Side-chain swaps in a nanobody against KhpB

The target is the RNA-binding protein KhpB N-terminal domain-containing protein from a Candidatus Bathyarchaeota archaeon.

Target sequence: MPEIIIDVSELKSKANGETIRELEDFLREKLGIEISFAGDEARIDSENIKKSYLKVILKKFLHKVDLKENFRVLSKGNNIFMFKERKVWVPPEE

Starting nanobody, numbered sequentially along the chain: QVQLQESGGGLVQAGGSLRLSCAASGRTFNLYKMGWFRQAPGKEREFVAAVYWSDGDTYNADSVKGRFTISRDNAKNTVSLQMNSLKPEDTAVYYCAAEQLLPGGRRTYLYWGQGTQVTVSS

In silico complex, binder last:
């Protein structure tokens, strides 16, 4: 069974640990899955989860925590996703 | 909740240098980014430089790369902007900005300082 890997290295280093805990809670709530962290990687048993759907869910998480303008979700080969920092700071309109 | 105070602005000749500082006070937990924007008369406010508070990583706008350096002092909740090789085009009001990550519902709030004038004469 292939594992899906979510690389949270940039999200963890640039945001905070509470954001990573919220990601864990969000994935549990939305997908009903157990996840485990090993260092900067979250690992998910992928047998019943489509990769395209997971990418959508990860983007929804960024929206929920107001980080969608700071990070994007990259697909990095088979079964690997990454939160990648955008290095852009556009002020919101007043 | 968070107050930002800039200092260090002024008048300088082209080719000169200035160092701006911005101190954050108030409820300064979970800061995410701090940095600088600037606004010249008749133009929109534009990004200059930022530092991520957690890991100290930085990035600059292309127009100031190689000339401006942002740095932080976590112990004092302060960021500085070292501006070298100043040009008349750098004349603007420079605004400190900070983003804070709030717990529970996960929102970012963006705070602004009052601005400090930098004038670069020919």
């Amino acid at each position: 069974m292939p594992e899906i890997i979510i690389d949270v290295s940039e999200l963890k280093s640039k945001a905070n640990g509470e954001t990573i805990r919220e990601l864990e809670d969000f994935l549990r709530e939305k997908l009903g899955i157990e996840i485990s962290f090993a260092g900067d990687e979250a690992r998910i048993d992928s047998e019943n989860i489509k990769k395209s759907y997971l990418k959508v869910i990860l983007k929804k998480f960024l929206h929920k925590v107001d980080l969608k303008e700071n990070f994007r979700v990259l697909s990095k080969g088979n079964n690997i996703f990454m939160f990648k920092e955008r290095k852009v700071w556009v002020p919101p309109e007043e | 909740q968070v107050q930002l105070q800039e200092s260090g602005g002024g008048l300088v000749q082209a080719g000169g240098s200035l160092r701006l500082s911005c101190a954050a006070s108030g409820r300064t937990f979970n800061l995410y980014k701090m940095g600088w924007f600037r606004q010249a008369p008749g133009k929109e406010r534009e990004f200059v430089a930022a530092v991520y508070w957690s890991d100290g990583d930085t990035y600059n706008a292309d127009s100031v790369k190689g000339r401006f350096t942002i740095s932080r002092d976590n112990a004092k909740n302060t960021v500085s902007l070292q501006m070298n090789s100043l040009k008349p085009e750098d004349t603007a009001v420079y605004y400190c900005a900070a983003e804070q990550l709030l717990p529970g519902g996960r929102r970012t709030y963006l705070y602004w300082g009052q601005g400090t004038q930098v004038t670069v004469s020919s």

All structures and effects described here are model predictions, and none has been checked by experiment.

The first variant makes the swap Y32N in the nanobody's CDR1, where the tyrosine lies against target K14, A15, L67, N70 and F71. It scores far below the starting design, which remains the working design. The model cannot place this variant reliably. Asparagine is probably too small and polar to cover a partly hydrophobic patch that suits an aromatic ring.

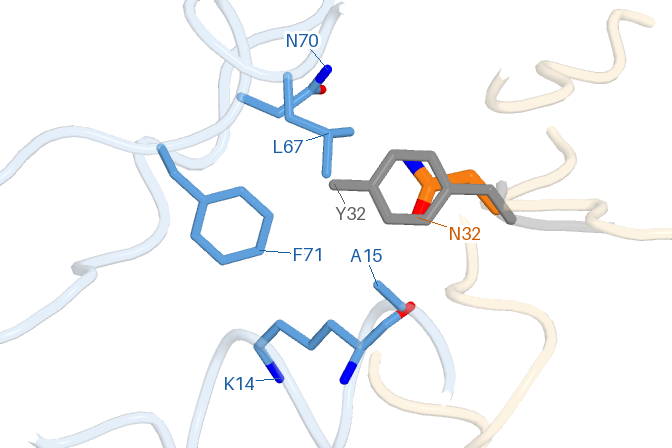
Y32N overlaid on the earlier pose near target K14, A15, L67, N70 and F71, with the old side chain gray, the new one orange and target residues blue. In every panel, a dashed line is a polar contact in that particular model; only those that persist from model to model count as bonds in the text.

The next variant pairs D55Q in CDR2 with R106N in CDR3. D55 hydrogen-bonds to target S13 and forms a salt bridge with K14, while R106 touches target V65 and forms salt bridges with E18 and E22. Predicted binding is sharply reduced, and both swaps are dropped. No dependable pose emerges. Each swap removes a charge that complements the target, so either could be responsible.

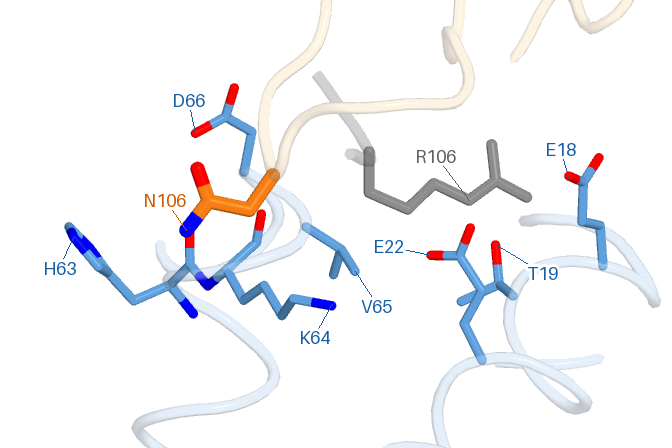
R106N overlaid on the earlier pose near target E18, E22, V65 and D66.

Y59T in CDR2 comes with G105Y in CDR3. Y59 rests on target K87 and V88 and hydrogen-bonds to the V88 backbone, whereas G105 only grazes target K64. The pair is computed to be unfavorable and is set aside. Its pose is uncertain, but threonine may fall short of the V88 backbone, or tyrosine may crowd a turn suited to glycine.

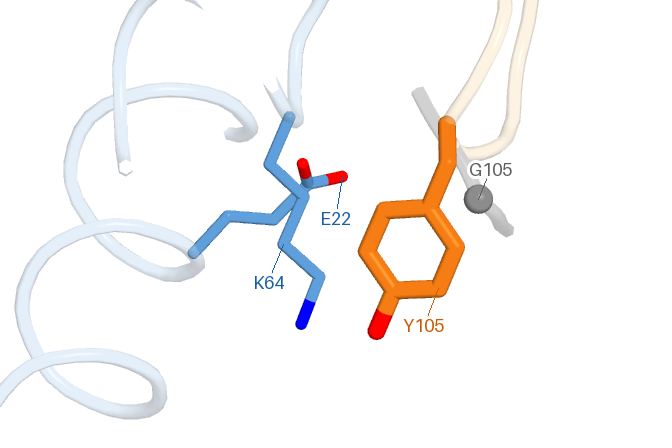
G105Y with target E22 and K64.

G104A adds a methyl group to a CDR3 residue that just brushes target E18 and E22. This variant scores above the start and becomes the working design. The alanine itself makes only faint contact with E22, but elsewhere binder Y32 gains a hydrogen bond to target E85, and binder Y52 settles against target K87. The benefit may be indirect, since alanine restricts a loop's backbone more than glycine does.

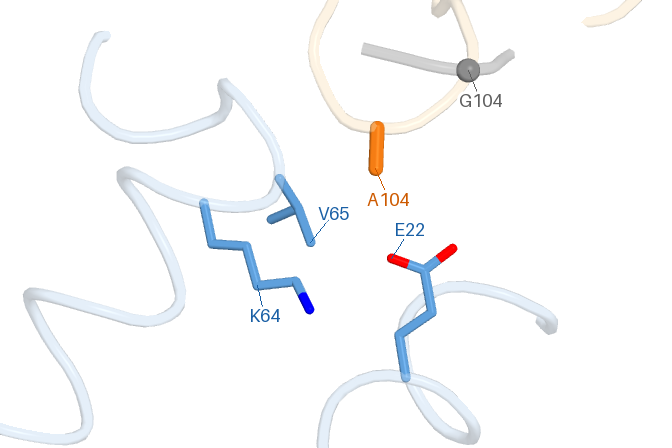
G104A near target E22, K64 and V65, with the old binder overlaid on the new pose.

K33V replaces a CDR1 lysine that lies along target W89. The swap is computed to be strongly unfavorable and is not kept. The model finds no reliable arrangement for the complex. Lysine can lay its long hydrocarbon stem against a tryptophan while its charged tip reaches polar partners, a double role that valine probably cannot fill.

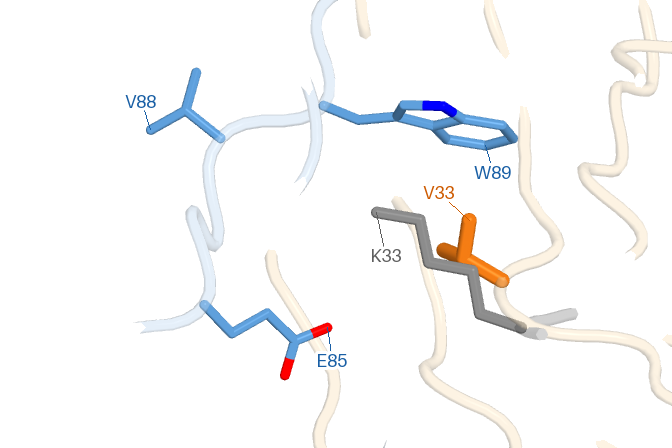
K33V with target E85, V88 and W89.

S54L in CDR2 is tried with L110F in CDR3. S54 touches target K14 and hydrogen-bonds to the S13 backbone, and L110 sits against target W89 and P92. Predicted binding is improved, and both swaps enter the working design. L54 trades the hydrogen bond for packing against S13, while F110 contacts P91 as well as W89 and P92. Aromatic rings fit well against proline and tryptophan, which offers a plausible explanation, though neither swap is tested alone.

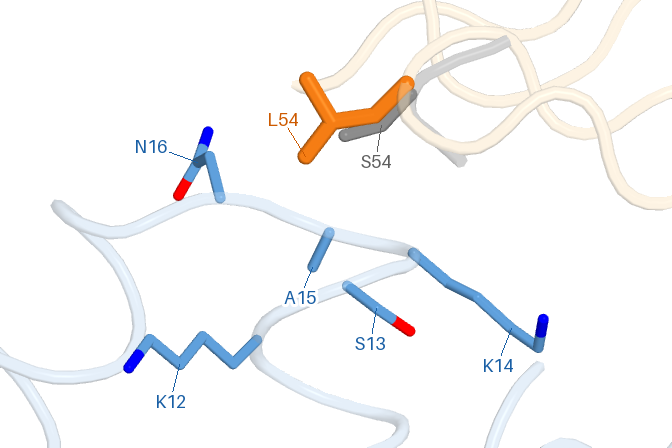
S54L beside target S13, K14 and A15.

D55A and R106G shorten side chains in CDR2 and CDR3. D55 still engages target S13 and K14, but R106 now only skims target D66. The variant scores far below the working design and is discarded. A55 keeps just a trace of contact with S13, and G106 sits loosely by target K64, V65 and D66. Binder D57 also loses a salt bridge to target K87, and binder R107 leaves D66. Because R106 was making little contact, the lost aspartate is the likelier cause, although glycine could also loosen CDR3.

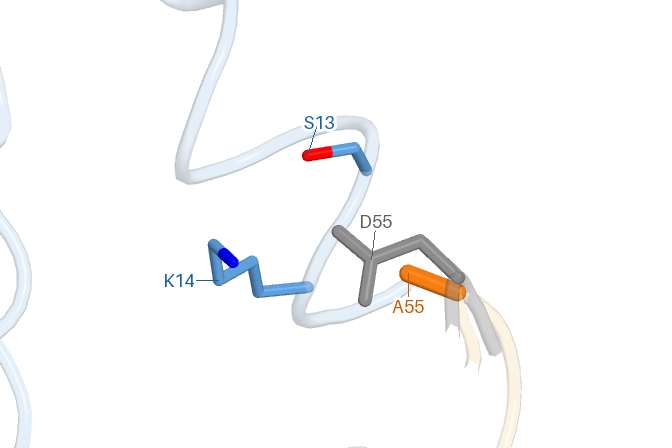
D55A with target S13 and K14.

D57E lengthens a CDR2 side chain that forms salt bridges with target K14 and K87. Predicted binding is essentially unchanged, so D57 stays. Glutamate pairs with the same lysines, whose flexibility presumably absorbs the extra length.

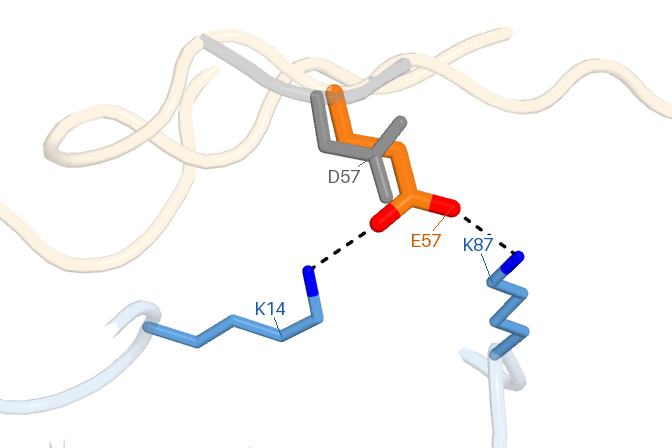
D57E with target K14 and K87.

K33Y puts an aromatic ring in place of the CDR1 lysine, which at this stage lines target W89 and forms a salt bridge with E85. The variant scores far below the working design, and the lysine is retained. No convincing pose is found. Tyrosine can stack with tryptophan in principle, but it lacks the charge and flexibility that this position seems to need.

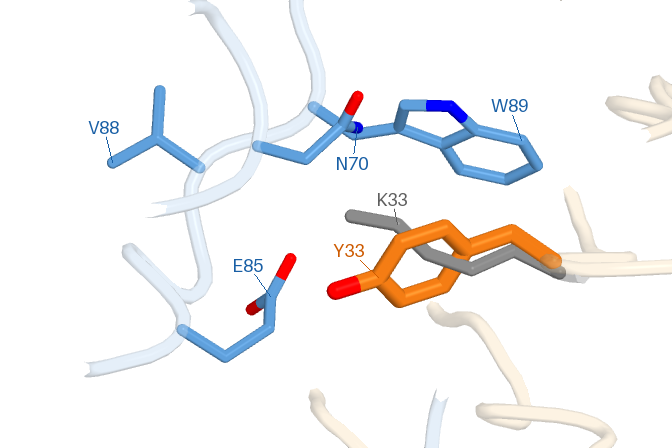
K33Y overlaid on the earlier pose near target N70, E85, V88 and W89.

G35N in CDR1 accompanies L54V in CDR2. G35 is in marginal contact with target W89, and L54 rests on target S13. Together they are computed to be strongly unfavorable, and neither is kept. With the pose unresolved, the cause is open: asparagine may intrude on the space for W89, or the shorter, branched valine may fit poorly against S13.

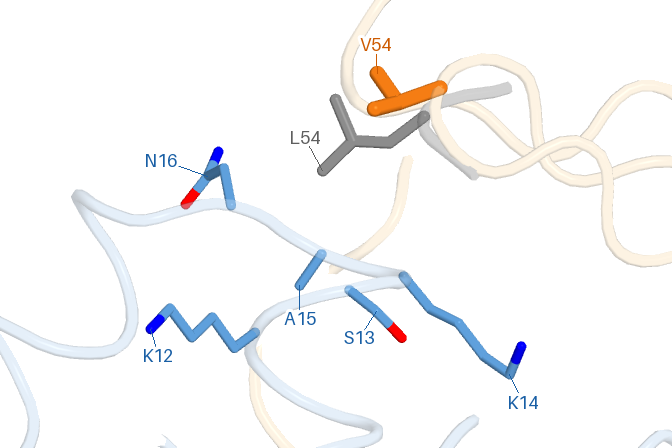
L54V overlaid on the earlier pose near target S13, K14 and A15.

K33E reverses the charge of the CDR1 residue that meets target E85 and W89, while T108S trims a CDR3 residue whose backbone hydrogen-bonds to target D66. Predicted binding is greatly reduced, and the working design stands. The model gives no trustworthy pose. Serine could preserve a backbone bond, whereas glutamate would face the like charge of E85, so K33E is the stronger suspect, in line with the other swaps at this position.

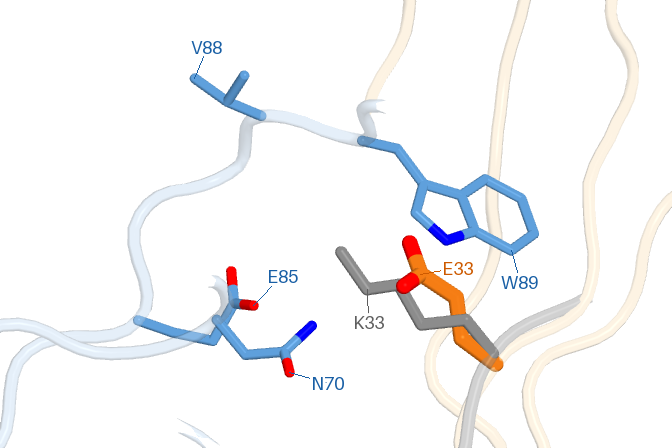
K33E overlaid on the earlier pose near target N70, E85, V88 and W89.

Y32F removes the hydroxyl from the CDR1 tyrosine, which touches target K14, A15, N70 and F71 and hydrogen-bonds to E85. The swap is computed to be favorable and joins the working design. F32 gives up the hydrogen bond but adds target L67 to its packing partners, and binder K33 gains a hydrogen bond to target N70. Binder D57 loses its bridge to target K87 and lies near the like-charged E85, yet the balance is positive. Taken with Y32N, this suggests that the site rewards a hydrophobic ring more than a polar group.

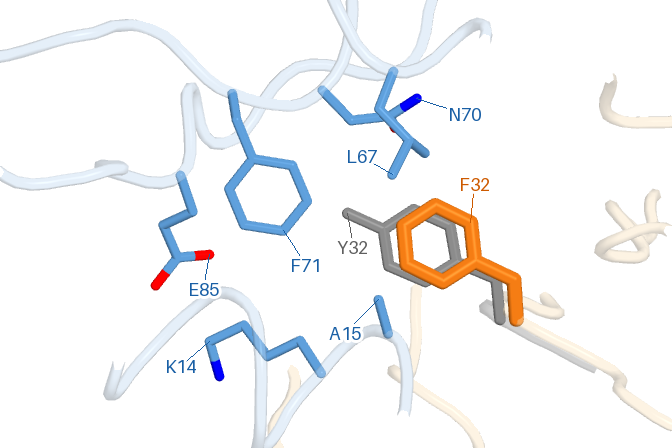
Y32F with target K14, A15, L67, N70, F71 and E85.

A104H enlarges a CDR3 residue at the fringe of target E18 and E22. The variant scores about level with the working design, so alanine remains. Histidine scarcely reaches E22, and its extra bulk apparently finds little to engage.

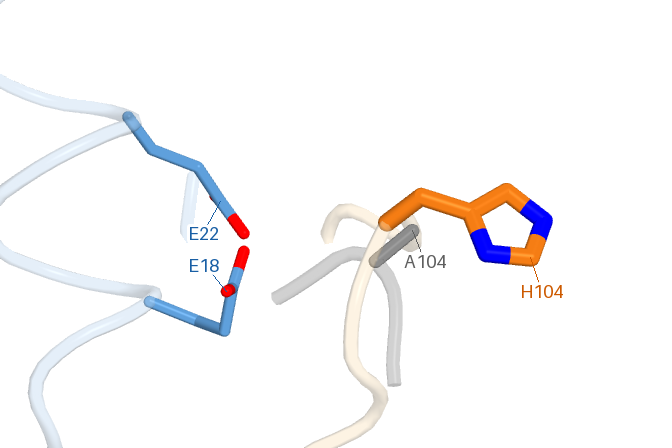
A104H with target E18 and E22.

L54M in CDR2 is combined with A97P in CDR3, changing residues that contact target S13 and W89, respectively. The combination scores below the working design and is dropped. M54 shifts to target K14, while P97 still meets W89. These contacts do not explain the decline, though proline could strain the backbone at the base of CDR3.

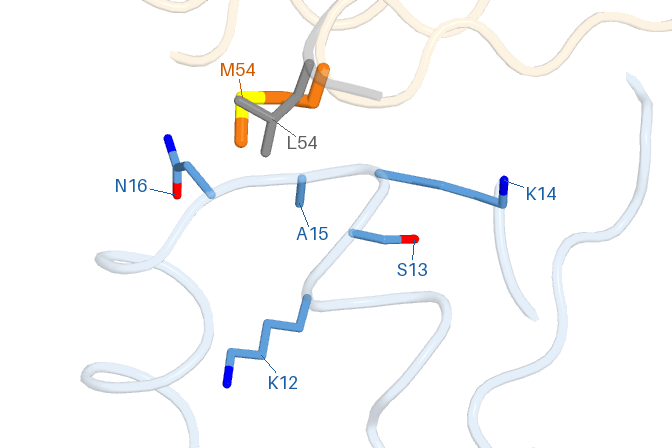
L54M beside target S13, K14 and A15.

Y52N in CDR2 is paired with G105N in CDR3. Y52 lies against target K14 and E85 and hydrogen-bonds to E85, and the G105 backbone hydrogen-bonds to target E22. Predicted binding is reduced, so both original residues stay. N52 keeps the K14 contact and the hydrogen bond but no longer packs on E85, and N105 has no lasting partner. Binder K33 and D57 gain salt bridges to target E85 and K87, and binder L54 reaches target A15. However, binder F32 leaves A15, and K33 loses a hydrogen bond to the target V88 backbone. The added salt bridges apparently do not make up for the lost packing and backbone bonds.

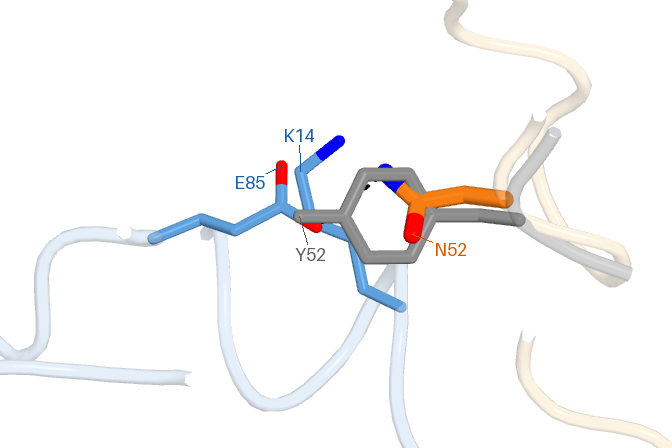
Y52N with target K14 and E85.

Y59L replaces the CDR2 tyrosine that covers target K87 and V88 and hydrogen-bonds to the V88 backbone. This single swap is computed to be unfavorable and is left out. Leucine retains only the K87 contact, and binder K33 also loses its bond to the V88 backbone. Tyrosine's reach and hydroxyl probably help secure this target loop, which would also fit the earlier result for the pair containing Y59T.

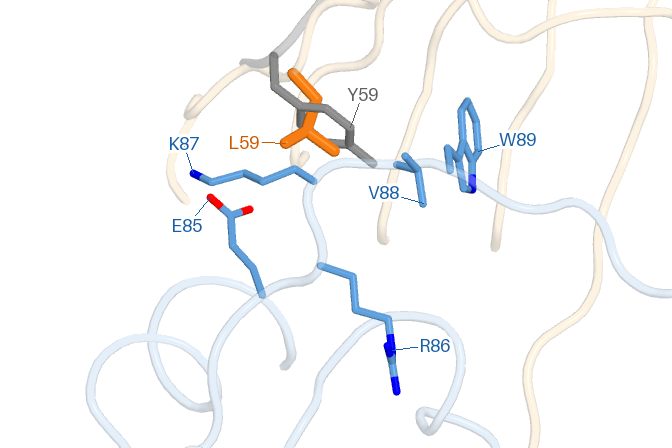
Y59L with target K87, V88 and W89.

F32Y restores the hydroxyl to the CDR1 ring that contacts target K14, A15, L67, N70 and F71, while Y52R replaces the CDR2 ring that meets target K14 and E85. The variant scores far below the working design and is not adopted. Its placement on the target is uncertain. F32Y undoes a favorable swap, and arginine may add to the cost by bringing a positive charge next to K14.

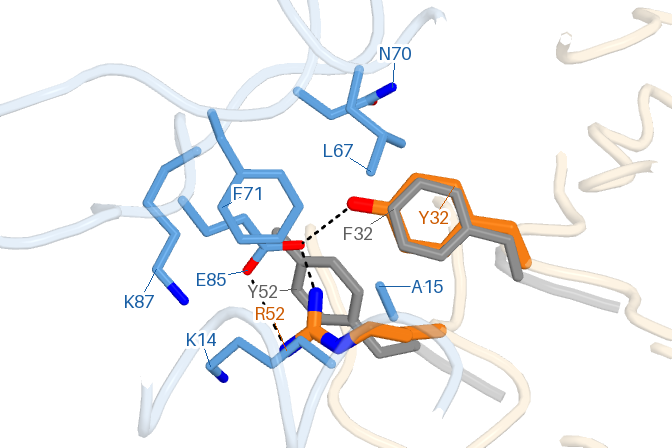
F32Y and Y52R with target K14, L67, F71, E85 and K87.

The best design overall carries Y32F, S54L, G104A and L110F. It scores far above the start, and its interface is predicted with confidence.

Final sequence: QVQLQESGGGLVQAGGSLRLSCAASGRTFNLFKMGWFRQAPGKEREFVAAVYWLDGDTYNADSVKGRFTISRDNAKNTVSLQMNSLKPEDTAVYYCAAEQLLPAGRRTYFYWGQGTQVTVSS

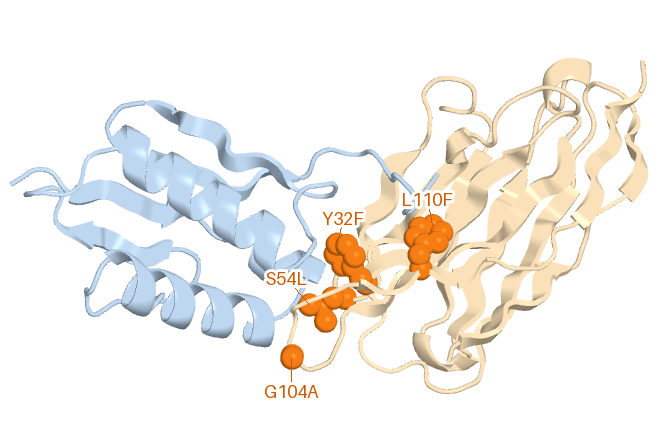
The whole final complex, with the target pale blue, the binder pale orange and side chains that differ from the start as orange spheres.

The predictions favor a binder that surrounds the target loop containing W89, P91 and P92. Binder F37, F47, A50, A97, E99, F110 and W112 form this largely aromatic and hydrophobic surface, though most are never varied. They favor lysine at binder position 33, lying along target W89 and reaching nearby polar groups, and tyrosine at 59, with both bonding to the target V88 backbone. On the patch formed by target A15, L67 and F71, phenylalanine at binder position 32 is preferred to tyrosine, and asparagine fares far worse.

Around target S13 and K14, the predictions favor keeping binder Y52, L54 and D55, although the evidence comes from paired swaps, and they accept either acidic residue at 57. In CDR3, alanine or histidine suits position 104, and glycine is the safer choice at 105. The changes to avoid are replacing K33, shrinking the rings at 32, 52 or 59, and, with less certainty, neutralizing D55 or crowding target W89 from binder position 35.